Antibody substitutions at the surface of a HicA family toxin

The target was a HicA family addiction module toxin from the Terrabacteria group, and the sequence used may represent just one domain of the protein.

Target sequence: MAQRPKRATGRQLVRALERLGWRVDRTKGSHHIMRHPEFRRTTLSIPVHGNQALPIGTLMNILKDAQVDVERFNELV

Starting antibody Fv, heavy chain (HC) and light chain (LC) variable domains: VH: EVQLVESGGGLVQPGGSLRLSCAASGFPFRFYDMVWVRQAPGKGLEWVAFIRGFSGSTYYADTMKGRFTISRDNSKNTLYLQMNSLRAEDTAVYYCTRLNFFNLGLDVWGQGTLVTVSS VL: DIQMTQSPSSLSASVGDRVTITCSASSSINRVYWYQQKPGKSPKPWIYRTSNLESGVPSRFSGSGSGTDFTLTISSLQPEDFATYYCQHYYKGTVTFGQGTKVEIK

Computed backbone of the complex, before any changes:
Amino acid sequence: MAQRPKRATGRQLVRALERLGWRVDRTKGSHHIMRHPEFRRTTLSIPVHGNQALPIGTLMNILKDAQVDVERFNELV
Amino acid sequence: EVQLVESGGGLVQPGGSLRLSCAASGFPFRFYDMVWVRQAPGKGLEWVAFIRGFSGSTYYADTMKGRFTISRDNSKNTLYLQMNSLRAEDTAVYYCTRLNFFNLGLDVWGQGTLVTVSS
Amino acid sequence: DIQMTQSPSSLSASVGDRVTITCSASSSINRVYWYQQKPGKSPKPWIYRTSNLESGVPSRFSGSGSGTDFTLTISSLQPEDFATYYCQHYYKGTVTFGQGTKVEIK
């Protein structure tokens, strides 16, 4: 059974990804564009809308693209 | 090629101390959580200690009772286990292993180093 | 703390037999990992996140389960499957192994 991610804002997701070595490369509108020094061909686009939680589908897709296990993400938020 | 190589095992008397090393190569060591696991002769696998790659936070099996310290030097790609107040029941092969970054399995194991605690 | 109990502790079976090893957790967990170990060798990753075969693991192996009960199954035992199999659980820096199941070929 796949575990569900904790609800998180875009800012919380950015901080969790930073703890995994991702860095904000630039901002485009409300999106933070992130890169990882060891996974250089992957770029993440994280919508950041104040304190608004990400839709769970959006959060799941970003974790999949980052190849982050949900249980690991839940440990970091 | 991803490799882990343990060293520092040997014969030690009860009450003694020993420091094990694990040299890591072929991966970005600083991002990976690392684990020590031991196996007494003829027995099963037993977790010893865990250290986070990023924060450096440490976790220990209750049976180690503050006698063992896990640490890492990311500039040398090396994991350590300091073992103090050694007892006969600490006799085991000690394995260094890596927590897979993506799936959280223990995906790379060293060959092990033997620690014998005997009078 | 989660305890992991494997059953049986050992078994002996003929080539071609279906073999099932169980791993029971003391409380509900999300996933287990399986390792194969042959005498004198380091453990090998075998199954990750309950049901996913590691690269190079033969398709006769499968993993399943949820809650407290998990299984490793060999659909048709081969001579090279002689080994001890360990289940393992990970949670927030804590690692727990089952005591192991030794599989012997008649």
């Amino acid at each position: 059974m796949a575990q569900r991610p904790k609800r998180a804002t875009g800012r919380q997701l950015v901080r969790a990804l930073e703890r995994l070595g991702w860095r904000v490369d630039r901002t485009k509108g409300s999106h933070h564009i992130m890169r990882h020094p060891e996974f250089r061909r992957t770029t993440l686009s994280i919508p950041v809308h104040g304190n608004q939680a990400l839709p769970i589908g959006t959060l799941m897709n970003i974790l999949k693209d980052a190849q982050v296990d949900v249980e690991r993400f839940n440990e970091l938020v | 090629e991803v490799q882990l190589v343990e060293s520092g095992g040997g014969l030690v008397q009860p009450g003694g101390s020993l420091r094990l090393s694990c040299a890591a190569s072929g991966f970005p060591f600083r991002f990976y959580d690392m684990v020590w696991v031991r196996q007494a002769p003829g027995k099963g696998l037993e977790w010893v200690a865990f250290i986070r790659g990023f924060s450096g936070s440490t976790y220990y099996a209750d049976t180690m009772k503050g006698r063992f310290t896990i640490s890492r030097d990311n500039s040398k790609n090396t994991l350590y286990l300091q073992m103090n107040s050694l007892r006969a029941e600490d006799t085991a092969v000690y394995y260094c292993t890596r927590l897979n970054f993506f799936n959280l399995g223990l995906d790379v194991w060293g060959q092990g180093t033997l620690v014998t605690v005997s009078s | 703390d989660i305890q992991m109990t494997q059953s049986p502790s050992s078994l002996s079976a003929s080539v071609g037999d279906r073999v099932t090893i169980t791993c029971s957790a003391s409380s509900s967990i999300n996933r287990v990992y399986w390792y194969q170990q042959k005498p004198g060798k380091s453990p090998k990753p075998w199954i990750y996140r309950t049901s996913n075969l590691e690269s190079g693991v033969p398709s006769r192996f499968s993993g399943s389960g949820s809650g407290t009960d998990f299984t490793l199954t060999i659909s048709s035992l081969q001579p090279e499957d002689f080994a001890t199999y360990y289940c393992q659980h990970y949670y927030k820096g804590t690692v727990t192994f089952g005591q192991g199941t030794k599989v012997e070929i008649k």

The site combined helical residues, including Arg19, Leu20, Glu71, Arg72 and Glu75, with loop residues such as Gln3, Glu38, Gln67 and Asp69. Antibody residues are prefixed HC or LC and numbered sequentially along each chain; residues without a prefix belong to the target. All structures and effects described here were computed, and none was measured. Each trial was compared with the template, meaning the best design up to that point.

Trial 1. HC Arg52Lys with LC Lys92Asn was predicted to bind more weakly than the starting design. In the template, HC Arg52 formed a salt bridge with Glu75, while LC Lys92 packed against the same glutamate and made a backbone hydrogen bond to it. The variant could not be placed reliably on the target. Lysine keeps the charge of arginine but lacks its reach and broad hydrogen-bonding group, so a poorer hold on Glu75 was plausible, although either substitution could have been responsible.

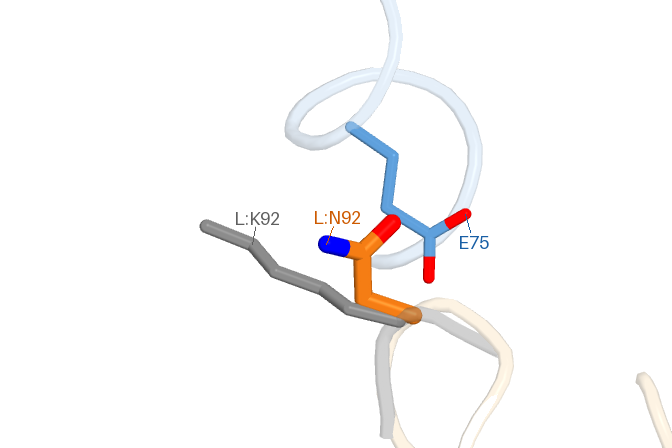
LC Lys92Asn near Glu75, with the variant overlaid on the template's pose, the old side chain in gray, the new one in orange and the target in blue. Throughout, dashed lines are the polar contacts of just the one model drawn; the discussion ignores those that don't recur across predictions.

Trial 2. HC Phe101Asn, in CDR-H3, was expected to enhance affinity. The phenylalanine had packed against Phe39 and Arg72, with a backbone hydrogen bond to the latter. Asparagine also hydrogen-bonded to Arg72 but rested against Leu20. Nearby, HC Phe31 shifted from His36 and Glu38 to Leu20 and Gly21, HC Phe54 lost touch with Gly21, and HC Tyr32 gained a hydrogen bond to Glu38. A smaller, polar side chain may have let the heavy chain settle more favorably beside the charged Arg72. This variant became the template.

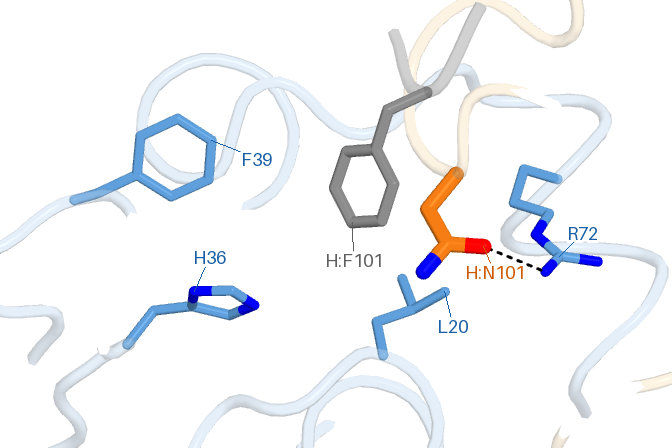
HC Phe101Asn with target residues Leu20, His36, Phe39 and Arg72.

Trial 3. Predicted affinity was lower with LC Arg31Leu. This CDR-L1 arginine had formed salt bridges with Asp69 and Glu71, whereas leucine made no lasting contact with the target. A hydrocarbon side chain cannot pair with carboxylates, and the lost charge pairing was the likely cause. The arginine was kept.

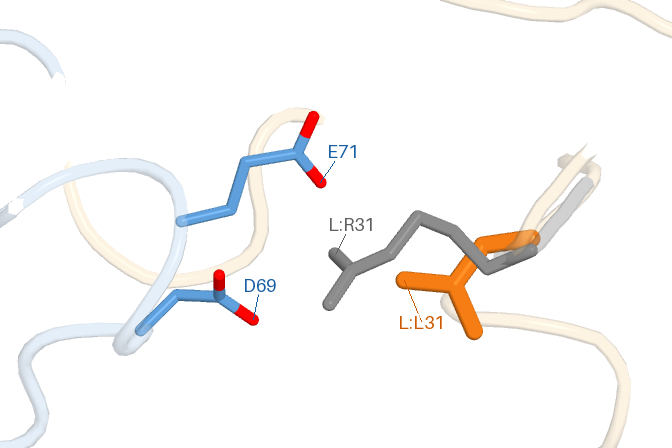
LC Arg31Leu with target residues Asp69 and Glu71.

Trial 4. Combining HC Pro28Asn with HC Leu104Gly was predicted to be severely damaging. HC Pro28 had lain against Glu38, and HC Leu104 against Glu71 and Arg72; the variant had no dependable binding mode. Even charged residues offer aliphatic stems for packing, and glycine has no side chain to cover them. Replacing proline may also have loosened CDR-H1, but the two effects could not be separated. The template was unchanged.

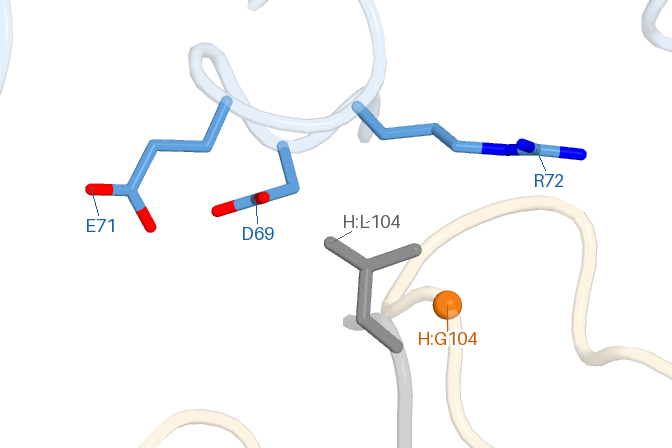
HC Leu104Gly with target residues Asp69, Glu71 and Arg72.

Trial 5. LC Arg49Asn and LC Tyr91Lys were together predicted to be tolerated, with essentially no change in affinity. The asparagine in CDR-L2 gave up the arginine's salt bridge to Asp69, while the lysine in CDR-L3 only grazed Glu71, as the tyrosine had. That bridge therefore seemed dispensable, unless the added lysine made up for it. With no gain, the pair was not adopted.

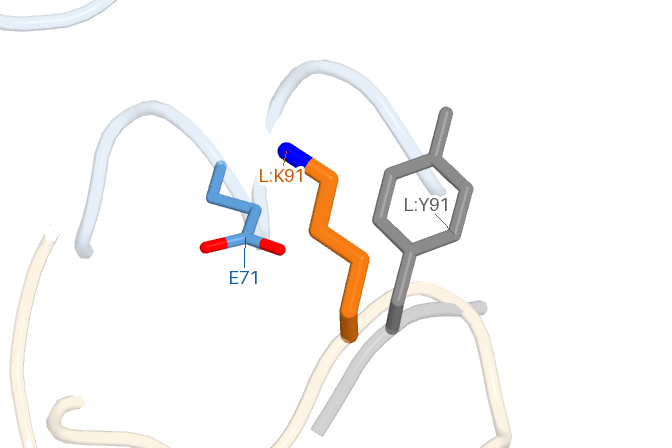
LC Tyr91Lys with target residue Glu71.

Trial 6. A variant carrying HC Asp33Glu, LC Tyr90Arg and LC Lys92Tyr was predicted to bind more weakly. HC Glu33 preserved the aspartate's salt bridge with Arg72. LC Arg90 replaced the tyrosine's hydrogen bond and packing at Glu75 with a salt bridge, and LC Tyr92 packed on Glu75 without the earlier backbone hydrogen bond. HC Phe102 also lost its main-chain hydrogen bond with Asp69. The new charge pair apparently did not make up for the disturbance, and the variant was set aside.

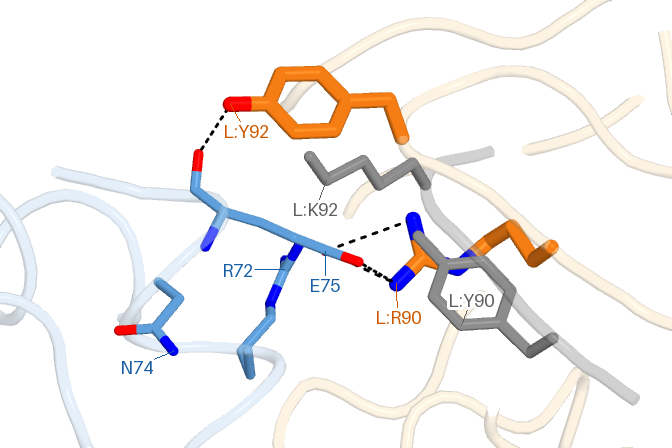
LC Tyr90Arg and LC Lys92Tyr with target residues Arg72, Asn74 and Glu75.

Trial 7. HC Tyr32Phe with HC Asp33Glu, both in CDR-H1, was expected to reduce affinity. Without its hydroxyl, HC residue 32 lost its hydrogen bond and packing with Glu38, and HC Pro28 also came away from that residue. The longer HC Glu33 still paired with Arg72 and now packed against it, but lay near the like-charged Glu75. Either the release of Glu38 or charge repulsion could have contributed. Neither substitution was kept.

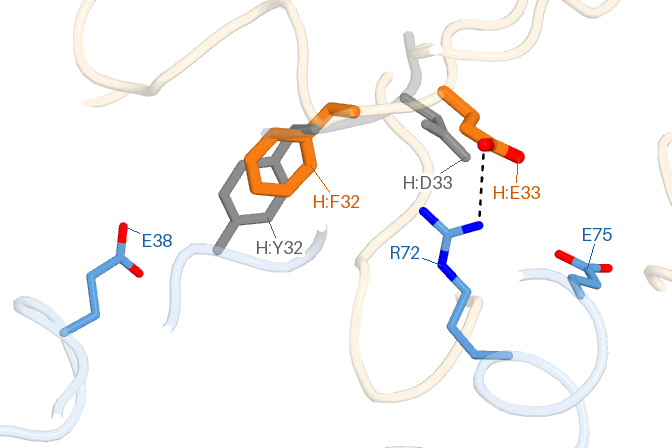
HC Asp33Glu and HC Tyr32Phe with target residues Glu38, Arg72 and Glu75.

Trial 8. Predicted affinity was far lower for HC Phe31Leu, HC Arg52Ser and LC Gly93Ile together. In the template, HC Phe31 covered Leu20 and Gly21, HC Arg52 paired with Glu75 despite lying near Arg72, and LC Gly93 merely brushed Glu75. No trustworthy complex emerged for the variant. Reduced hydrophobic cover, loss of the salt bridge and crowding by isoleucine were all possible causes. As in trial 1, the loss accompanied replacement of HC Arg52, which again was not tested alone. The template stood.

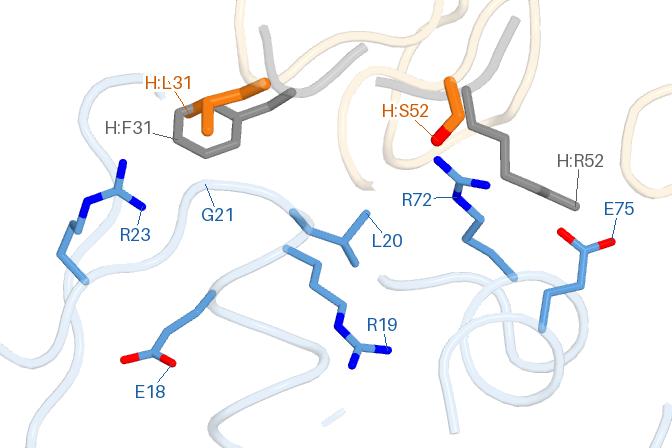
HC Phe31Leu and HC Arg52Ser with target residues including Leu20, Gly21, Arg72 and Glu75.

Trial 9. HC Tyr32Phe, HC Phe54Met and LC Tyr91Met left predicted affinity about the same. HC Phe32 kept only a glancing contact with Glu38. In CDR-H2, methionine retained the phenylalanine's packing on Arg19 but not on Leu76, and LC Met91 lay at the fringe of Glu71 and Glu75. Since the HC Tyr32 hydrogen bond was lost here without a net penalty, suspicion for trial 7 shifted toward HC Asp33Glu, though compensation remained possible. These substitutions were not carried forward.

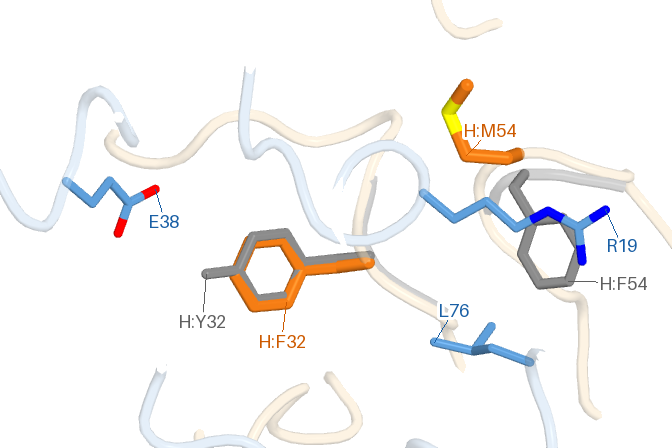
HC Phe54Met and HC Tyr32Phe with target residues Arg19, Glu38 and Leu76.

Trial 10. The HC Pro28Tyr variant was predicted to bind more tightly. Proline had packed only on Glu38; tyrosine packed on both Pro37 and Glu38 and added a backbone hydrogen bond to Glu38. Aromatic rings sit well against proline rings, and removing the antibody's proline frees a backbone amide, so both features may have improved the fit to this target loop. The variant became the new template.

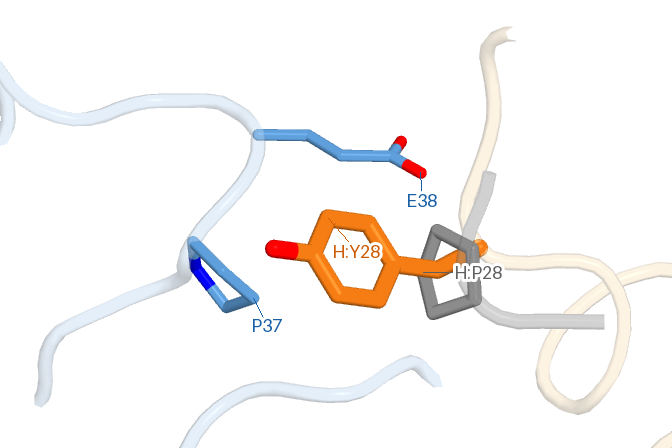
HC Pro28Tyr with target residues Pro37 and Glu38.

Trial 11. The combination of HC Tyr32Arg, HC Phe54His and LC Arg49Met was predicted to be damaging. Although opposite in charge to Glu38, HC Arg32 formed no stable contact in place of the tyrosine's hydrogen bond and packing. HC His54 still lay against Arg19, while LC Met49 only skimmed Asp69, its salt bridge gone. Other replacements at each position had been tolerated, so the cost may have come from these particular side chains or from accumulated losses. None was retained.

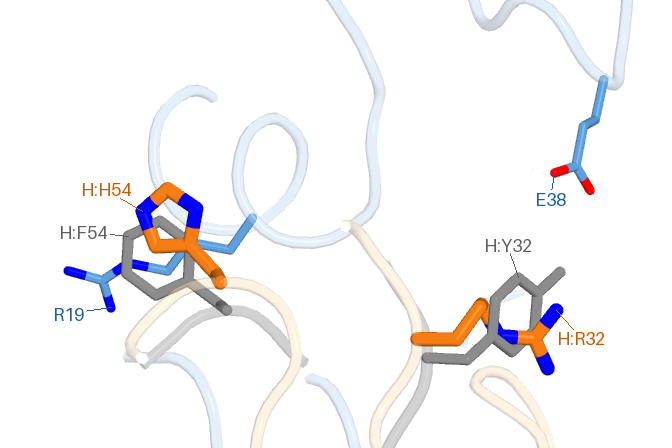
HC Phe54His and HC Tyr32Arg with target residues Arg19 and Glu38.

Trial 12. HC Asn101Gly, LC Asn30Ser and LC Tyr90Glu were together expected to reduce affinity sharply. In the template, HC Asn101 touched Leu20 and hydrogen-bonded to Arg72, LC Asn30 hydrogen-bonded to Gln3, and LC Tyr90 both packed against and hydrogen-bonded to Glu75. The variant's position on the target was too uncertain to interpret. Glycine removed a useful side chain and glutamate would probably have faced a like charge at Glu75, but no single cause was isolated. The variant was dropped.

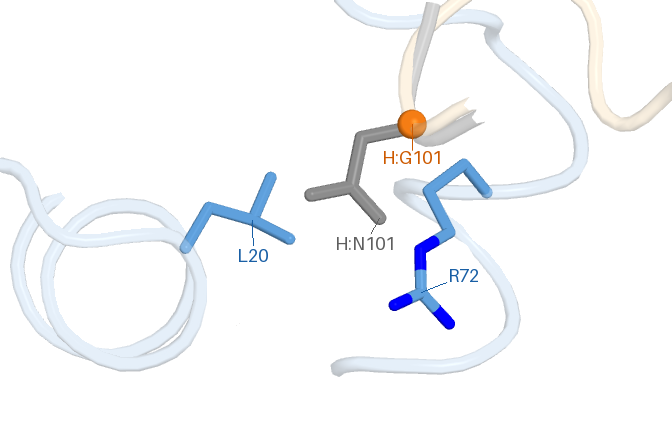
HC Asn101Gly, overlaid on the template's pose, with target residues Leu20 and Arg72.

Trial 13. HC Leu99Ile, HC Gly105Gln and LC Thr94Arg were jointly predicted to be advantageous. None of these CDR-H3 and CDR-L3 positions made a persistent target contact before or after, so direct interactions did not explain the gain. Branching at HC residue 99 and replacement of a flexible glycine might have steadied CDR-H3, but this was conjecture. All three entered the template.

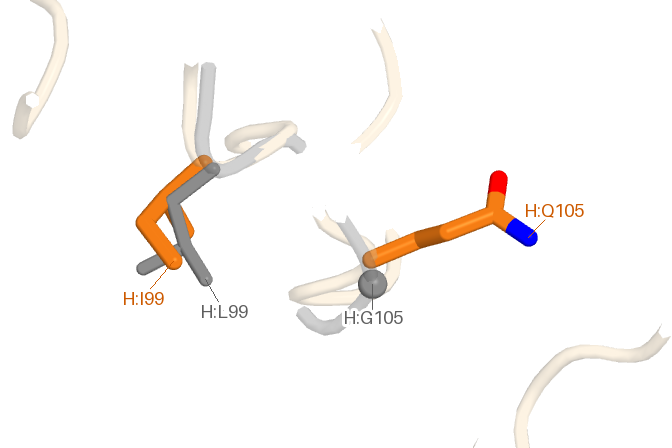
HC Leu99Ile and HC Gly105Gln, with no target residue near enough to show.

Trial 14. Predicted affinity was higher with HC Leu106Ser and LC Asn52Ser. The old and new side chains, in CDR-H3 and CDR-L2, all stayed out of regular contact with the target. Any effect was presumably indirect, perhaps through the neighboring contact residues HC Leu104 and LC Arg49. Both serines were carried forward.

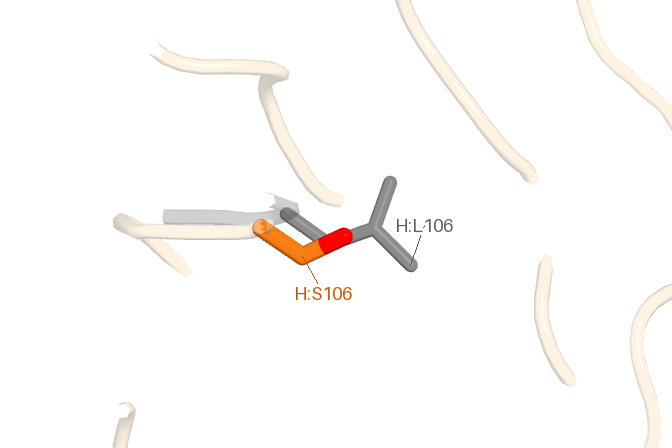
HC Leu106Ser, with no target residue within drawing range.

Trial 15. On its own, LC Asn30Ser was predicted to weaken binding. The asparagine's hydrogen bond to Gln3 disappeared, the serine packed on Met1 instead, and LC Arg31 gained packing on Glu71. The shorter side chain apparently could not reach Gln3 as well, and the new contacts did not seem to compensate. The template remained as it was.

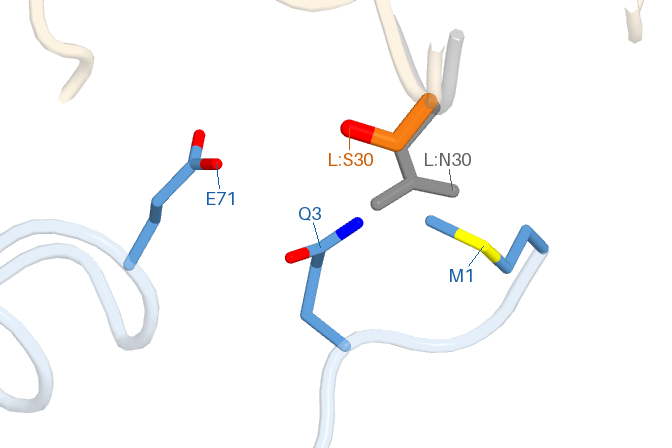
LC Asn30Ser with target residues Met1, Gln3 and Glu71.

Trial 16. HC Arg30Glu, HC Asn100Gly and LC Asn30Ser together were expected to enhance affinity. Neither heavy-chain position held a contact with the target before or after. LC Ser30 again lost the hydrogen bond to Gln3 and only brushed Met1 and Gln3. Because the serine alone had been unfavorable on this template, the gain probably depended on one or both HC substitutions, perhaps through overall charge or loop flexibility; the contacts gave no explanation. All three were adopted.

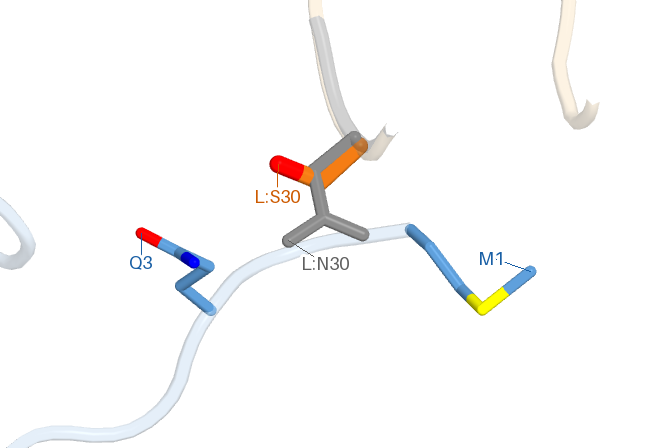
LC Asn30Ser with target residues Met1 and Gln3.

The trial 16 variant was the best design overall, with a confidently modelled interface and much higher predicted affinity than the starting antibody. It carried HC Pro28Tyr, Arg30Glu, Leu99Ile, Asn100Gly, Phe101Asn, Gly105Gln and Leu106Ser, together with LC Asn30Ser, Asn52Ser and Thr94Arg.

Final sequence: VH: EVQLVESGGGLVQPGGSLRLSCAASGFYFEFYDMVWVRQAPGKGLEWVAFIRGFSGSTYYADTMKGRFTISRDNSKNTLYLQMNSLRAEDTAVYYCTRIGNFNLQSDVWGQGTLVTVSS VL: DIQMTQSPSSLSASVGDRVTITCSASSSISRVYWYQQKPGKSPKPWIYRTSSLESGVPSRFSGSGSGTDFTLTISSLQPEDFATYYCQHYYKGRVTFGQGTKVEIK

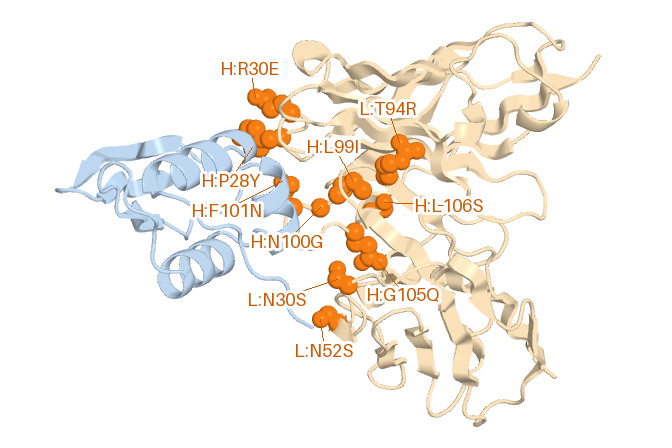
The final complex, with the target in pale blue, the antibody in pale orange and side chains that differ from the starting design as orange spheres.

For this target, the predictions favored an aromatic side chain at HC 28 against Pro37 and Glu38, a small polar one at HC 101 beside Arg72, and a positive charge at LC 31 facing Asp69. Each was supported by a single substitution. Combined substitutions argued less directly for keeping HC Asp33 paired with Arg72, HC Arg52, LC Tyr90 and LC Lys92 around Glu75, HC Phe31 over Leu20 and Gly21, and HC Leu104 along Asp69, Glu71 and Arg72. HC Asn101 and HC Phe102 also held Asp69 through main-chain hydrogen bonds in the final model.

There was more latitude at HC 32, HC 54, LC 49 and LC 91, and several predicted gains came from loop positions outside the contact surface. The predictions disfavored leucine at LC 31 and serine at LC 30 as a lone change. They also disfavored combinations that put glycine at HC 101 or HC 104, lengthened HC Asp33, replaced HC Arg52, or placed an acidic side chain opposite Glu75.